The starting design is a 64-residue minibinder whose two helices lie against a Bacteroides protein annotated as containing a 3-hydroxyacyl-CoA dehydrogenase NAD binding domain.

Target sequence: MNLKIKTVTVVGANGTMDTNVSGIFASFGDAMVYMISRDKEKSKKAALKAGKTVKAGSIVGHLIPTDYSMLEECVSKSDLVFESAAENLELKIYLHTKIGKALRKDAIAGIGSSGLSITRLAECYPEDVRGQFFGIHILASALRADGITL

Starting binder: MDKEIKKELQRDFNDYINALISLGYGAKVEGPLKNYYKRLKEIEKKFEKKLEKIEKKIKEKEKQ

Folding the sequences together gives this model.
């Protein structure tokens, strides 16, 4: 598989992993990144932190902070959707139901490390896109977000 | 940043992400992979070595 990733949606709770993943996609990946959380102001702070983490403030223009009200719109524009929100089944069902509704046929939806059943969460996706959802383990340490100056 | 170094980094990053996606898809289709975390570590180590080469090139450019 050779996915060309130009637009990414990162769904999280403004954690360190979400910040690092967003920064690396915006910098190393040269992608537009929607950073989605429950609180747009926290998403804005995470976007600024991502710019500092990769030591490339110029990528802040590639980071678009927003909130859950824009989730379906952002997903519909994205080649890759990465979810790493809080480890809460009800929240993840809510998020993956909305992601599955908007996911393009040529896009990938990934969930990071989770102790929750990925098989159960896959049920949130309509059958015609369910094959596009699976675990994708992006480890923050391997990204070395603070070790490369751009 | 040097234009050619930026292109190299973007390619290396895309290769890394596609390798992770392929590993995740393989685990979905074939069930729990016996060597999943070993293969994940190998993918990360390969990308880290690519990053070390990029960092070296960036530092050499900064000395000029």
């Amino acid at each position: 598989m050779n996915l060309k990733i130009k637009t990414v949606t990162v769904v999280g709770a403004n954690g360190t992993m979400d910040t690092n993943v967003s920064g690396i996609f915006a910098s190393f990946g040269d992608a537009m990144v929607y950073m989605i959380s429950r609180d747009k102001e926290k998403s804005k702070k995470a976007a600024l932190k991502a710019g500092k983490t990769v030591k490339a403030g110029s990528i802040v223009g590639h980071l678009i902070p927003t909130d859950y009200s824009m989730l379906e719109e952002c997903v519909s524009k994205s080649d890759l959707v990465f979810e790493s929100a809080a480890e809460n089944l009800e929240l993840k069902i809510y998020l993956h139901t909305k992601i599955g509704k908007a996911l393009r046929k040529d896009a990938i939806a990934g969930i990071g490390s989770s102790g929750l059943s990925i098989t159960r969460l896959a049920e949130c996706y309509p059958e015609d896109v369910r094959g596009q959802f699976f675990g994708i383990h992006i480890l923050a340490s391997a990204l070395r977000a603070d070790g490369i100056t751009l | 940043m040097d234009k050619e170094i930026k292109k190299e980094l973007q390619r290396d990053f895309n290769d890394y992400i596609n390798a992770l996606i392929s590993l995740g898809y393989g685990a979905k289709v074939e069930g729990p992979l016996k060597n999943y975390y070993k293969r994940l570590k190998e993918i990360e180590k390969k990308f880290e070595k690519k990053l070390e080469k990029i960092e070296k090139k960036i530092k050499e450019k900064e000395k000029q």

All structures and binding outcomes here come from a prediction model, not from measurement.

On the binder's first helix, Phe13 nestles against target Ile24, Phe25, Phe28 and Gly29, Ile17 meets target Ile5 and Phe25, and Asn18 hydrogen-bonds to the backbone of target Leu3. The second helix runs past target His137, Leu139 and Ala142 toward Ile148. Each variant is compared with the baseline, the best design so far.

## Variant 1: N14Q

Binder Asn14, on the first helix, has no lasting target contact, and N14Q lengthens it by one methylene. Predicted affinity falls, and the binder can no longer be placed reliably. The starting contacts do not explain the loss.

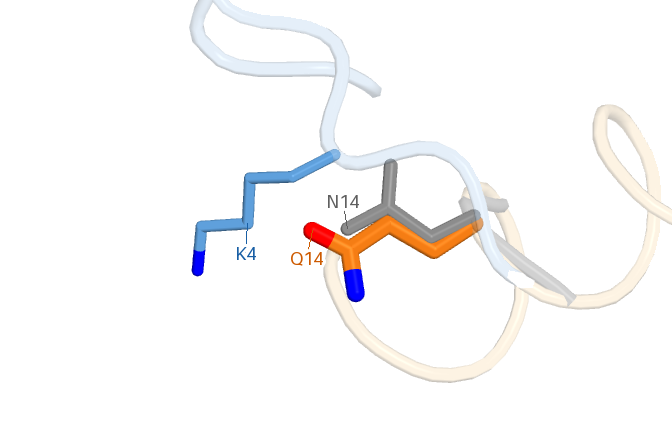
N14Q overlaid on the baseline pose near target Lys4, with the old side chain gray, the new one orange and the target blue. Only one of the repeated predictions is pictured each time, with dashes for its possible hydrogen bonds; the text follows the consensus of the predictions, so the two can differ.

## Variant 2: Q10N

Q10N shortens binder Gln10, a first-helix residue resting against Asp30 in a target loop. Computed binding goes down sharply, leaving no dependable pose. The shorter amide may lose its reach to Asp30 without gaining a substitute in this sequence context.

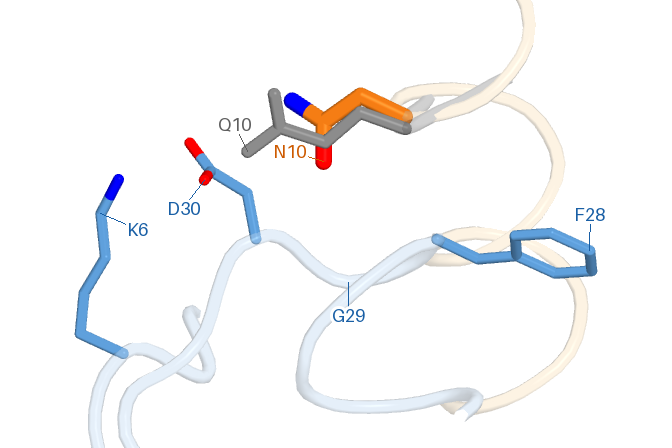
Q10N on the baseline pose, with target Lys6, Phe28, Gly29 and Asp30.

## Variant 3: Q10N+Y25F

The same shortening beside target Asp30 is paired with removal of the hydroxyl from binder Tyr25, which lies against Phe134 on a target strand. The pair is expected to reduce affinity greatly. No clear binding mode emerges, so Y25F does not rescue Q10N, though its own effect is unknown.

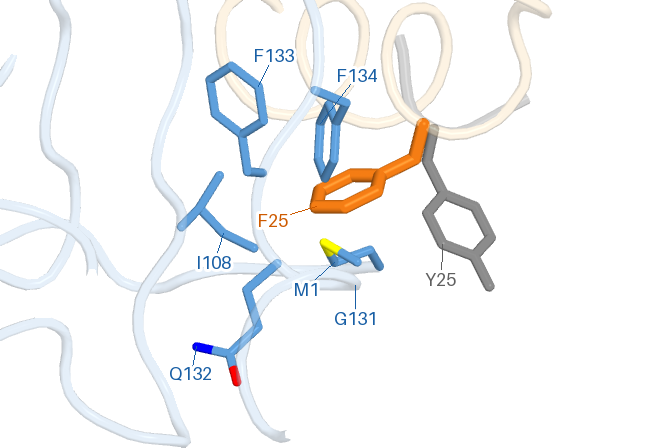
Y25F on the baseline pose, near target Met1, Ile108 and Phe134.

## Variant 4: Q10R+I21W

Binder Gln10, next to target Asp30, becomes a positively charged arginine, while binder Ile21, touching target Phe134, becomes tryptophan. Predicted affinity falls steeply. With the placement uncertain, there is no evidence for a salt bridge to Asp30. The large indole may crowd the target strand, but either mutation could be responsible.

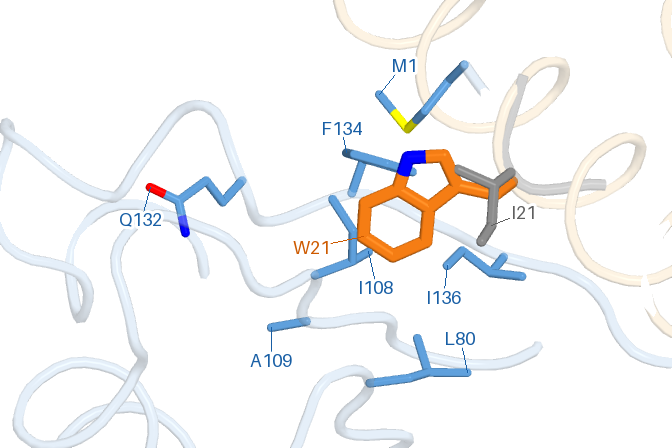
I21W on the baseline pose, among target Leu80, Ile108, Phe134 and Ile136.

## Variant 5: I21T

I21T puts a smaller, polar side chain where binder Ile21 meets target Phe134. Computed binding goes far down, and the docking becomes uncertain. Threonine keeps isoleucine's branching, so the likely cost is lost hydrophobic surface and a hydroxyl facing nonpolar neighbors.

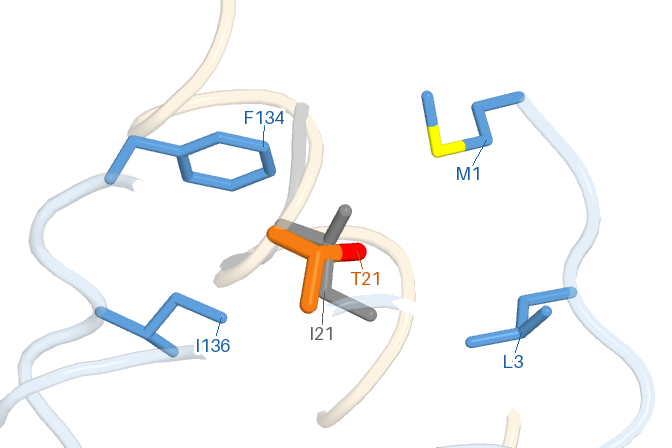
I21T on the baseline pose, with target Met1, Leu3, Phe134 and Ile136.

## Variant 6: Q10D+L51W

Binder Gln10 becomes an acid beside target Asp30, and second-helix Leu51, which touches target Phe28 and Ile148, grows into tryptophan. Together they are expected to reduce affinity severely, and no trustworthy pose results. Charge repulsion and crowding are both plausible, but this variant cannot separate them.

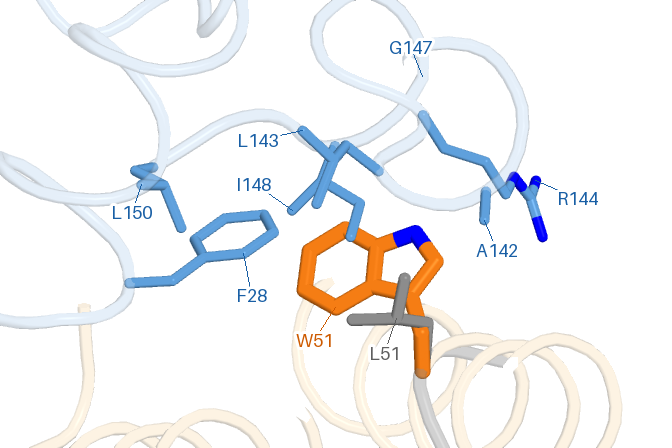
L51W on the baseline pose, near target Phe28, Ile148 and Leu150.

## Variant 7: F47S+E55D

On the second helix, binder Phe47 leans on target Phe28, while Glu55 only grazes target Gly147. With the ring removed and the acid shortened, predicted affinity falls a long way. The new contacts cannot be resolved. Lost aromatic packing seems the likelier cause, although neither mutation is isolated.

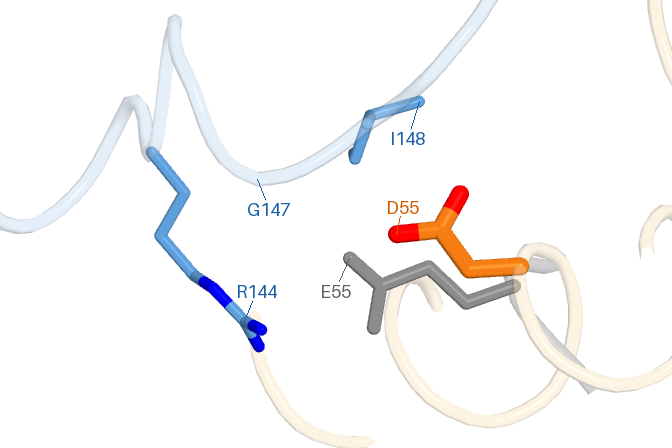
E55D on the baseline pose, with target Arg144, Gly147 and Ile148.

## Variant 8: Y37D

Binder Tyr37, on the second helix, makes no consistent contact with the target, and Y37D trades its ring for a short acid. Predicted affinity rises markedly, and this variant becomes the baseline.

Asp37 makes no consistent contact either. Elsewhere, binder Ser22 gains a hydrogen bond to the backbone of target Met1, and binder Glu44 loses touch with target Ala142. The benefit therefore looks indirect, perhaps through how the helices settle, but the contacts do not establish a mechanism.

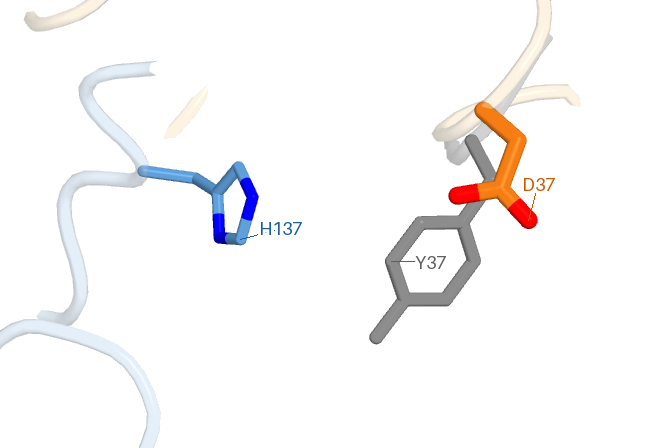
Y37D shown with target His137.

## Variant 9: K28L

In the Y37D baseline, binder Lys28 lies along target Gly131, Phe133 and Phe134 and hydrogen-bonds to the Phe133 backbone. When leucine replaces it, computed binding goes down. The binder shifts, and Leu28 meets target Phe28 and Val54 instead. Leucine's side chain cannot donate a hydrogen bond, which suggests that lysine helps hold the first helix in register.

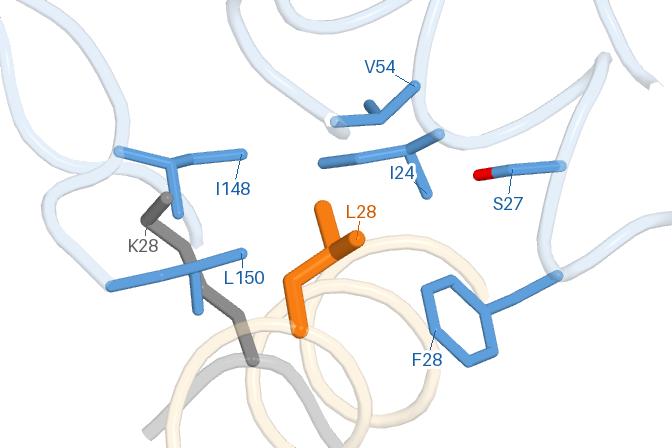
K28L with the earlier binder laid onto the new pose, near target Ile24, Phe28 and Val54.

## Variant 10: L40M+E48W

Binder Leu40, against target His137, becomes a more flexible methionine, and Glu48, without a steady partner in this baseline, becomes tryptophan. These second-helix mutations are expected to reduce affinity substantially. The binder finds no convincing position, possibly because of looser packing or ill-fitting bulk.

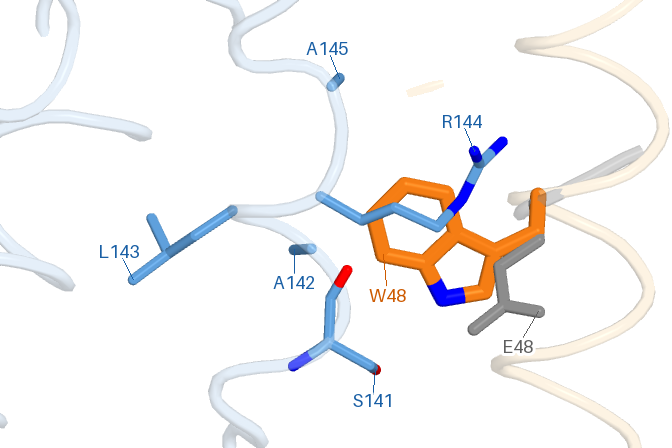
E48W on the baseline pose, beside target Ser141 through Ala145.

## Variant 11: F47I

Binder Phe47 only brushes target Phe28 in this baseline, and F47I swaps its ring for a branched aliphatic chain. Predicted affinity falls heavily, with no reliable pose. So light a contact hardly explains this, but hydrophobicity alone seems insufficient. The ring's shape may also support the binder's own fold.

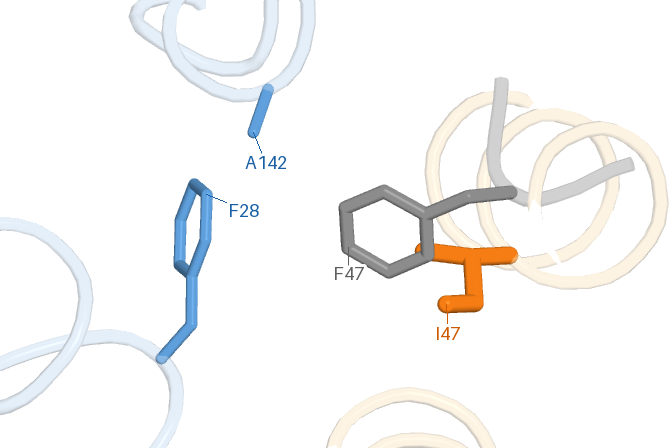
F47I on the baseline pose, with target Phe28 and Ala142.

## Variant 12: Y25E+E48F

Binder Tyr25, now touching target Met1 and Phe134, becomes glutamate, while the unengaged binder Glu48 becomes phenylalanine. Computed binding goes down drastically, and the arrangement of the complex is unclear. Putting a charge against nonpolar side chains is probably costly, though E48F may contribute.

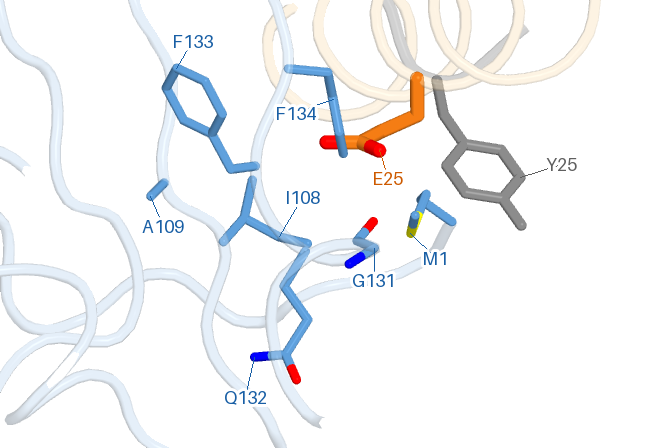
Y25E on the baseline pose, near target Met1, Ile108 and Phe134.

## Variant 13: Y16F

Y16F removes only the hydroxyl from first-helix Tyr16, which makes glancing contact with target Leu139. The mutation is expected to reduce affinity strongly, and the binder's placement becomes doubtful. The hydroxyl appears to matter, but the contacts do not show why.

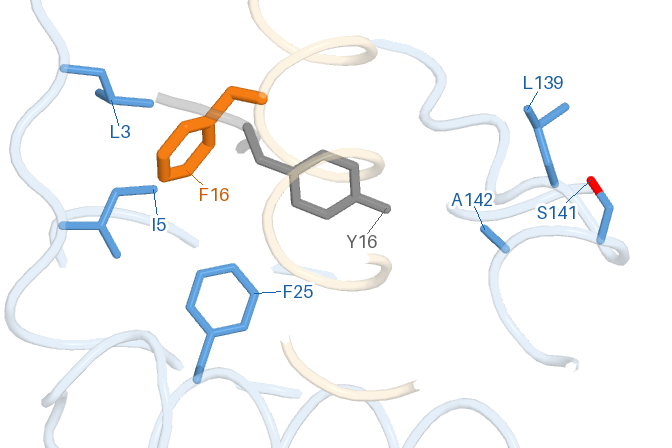
Y16F shown with target Phe25, Leu139, Ser141 and Ala142.

## Variant 14: L9I+E44T

Binder Leu9 sits on target Phe28, and binder Glu44 on target Leu139. Both become beta-branched residues, which fork close to the backbone. Predicted affinity falls sharply, and no secure pose remains. Such residues tend to suit helices less well, so either mutation could disturb the fold as well as the packing.

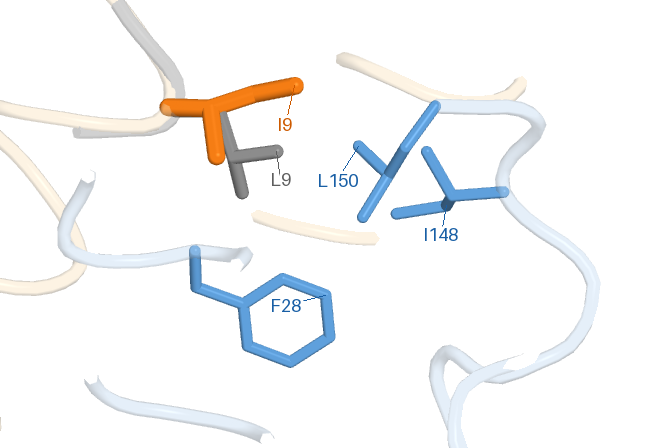
L9I on the baseline pose, with target Phe28, Ile148 and Leu150.

## Variant 15: L20A+F47V

This variant shrinks binder Leu20, which contacts target Ile138, and binder Phe47, which skims target Phe28. Computed binding goes down by a wide margin, and the new contacts are uncertain. Lost nonpolar packing at either site could account for it, consistent with the other Phe47 replacements.

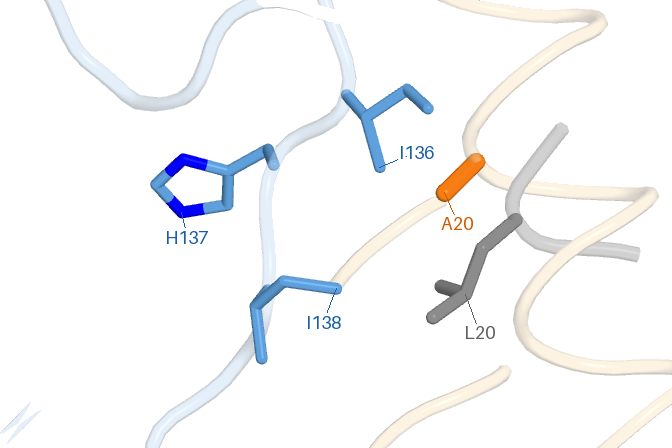
L20A shown with target Ile136, His137 and Ile138.

## Variant 16: Q10N+G26E

Binder Gln10, still against target Asp30, is shortened to asparagine, and first-helix Gly26, which has no regular target contact, becomes glutamate. The pair is expected to enhance affinity, and both mutations join Y37D in the baseline.

Asn10 hydrogen-bonds to the backbone of target Phe28, while Glu26 finds no steady partner. Replacing glycine may stabilize the helix and help position the short amide. However, this variant differs from Q10N alone by both Y37D and G26E, so the reversal cannot be credited to either one.

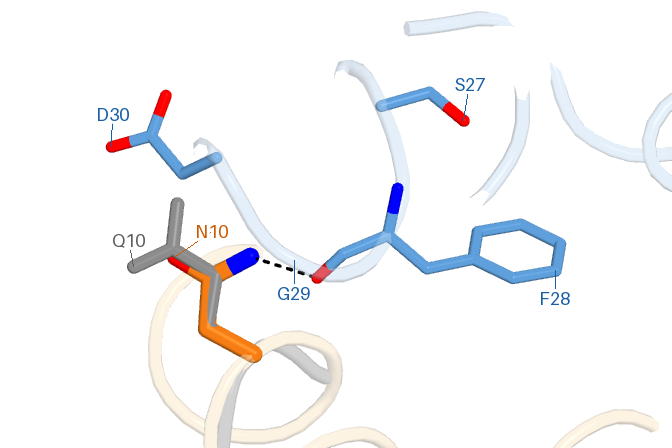
Q10N shown with target Ser27, Phe28, Gly29 and Asp30.

## The final design and what the target favors

The best design overall is Q10N+G26E+Y37D, with a confidently modelled interface and predicted affinity far above that of the start.

Final binder: MDKEIKKELNRDFNDYINALISLGYEAKVEGPLKNYDKRLKEIEKKFEKKLEKIEKKIKEKEKQ

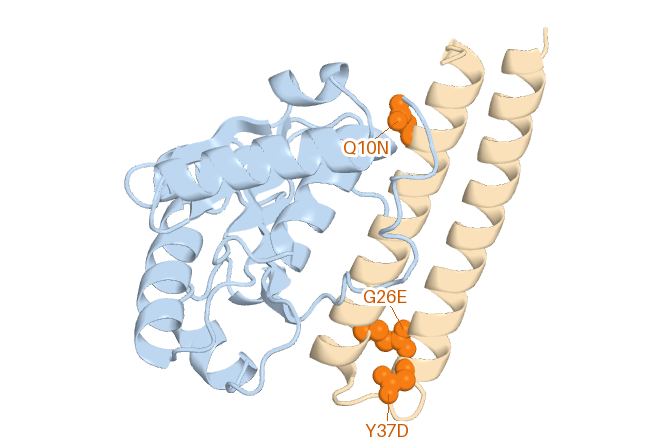
The whole final complex, with the target pale blue, the binder pale orange and the side chains of Q10N+G26E+Y37D as orange spheres.

The predictions favor closely fitted nonpolar side chains on two target patches. Around target Phe25 and Phe28, these are binder Leu9, Phe13, Ile17, Phe47 and Leu51, and every variant lacking the ring at position 47 fares much worse. Around target Met1 and Phe134, they are binder Ile21 and the ring of Tyr25. Binder Leu20, Tyr36 and Leu40 add packing on the target loop at His137 and Ile138. Some of these roles, including those of binder Phe13 and Ile17, rest on modelled contacts alone.

Polar binder side chains appear most useful where they reach the target's backbone: Asn10 to Phe28, Asn14 and Asn18 to Leu3, Ser22 to Met1, and Lys28 to Phe133. The predictions also favor binder Tyr16 with its hydroxyl and Asp37 away from direct contact, while Asn10 is favored only alongside Glu26 and Asp37.

They argue against making binder position 21 small and polar, lengthening Asn14, or trading Lys28 for leucine. Bulky aromatics at binder positions 21, 48 and 51 and an acid at 25 also look unfavorable, although each appears only in a paired mutation.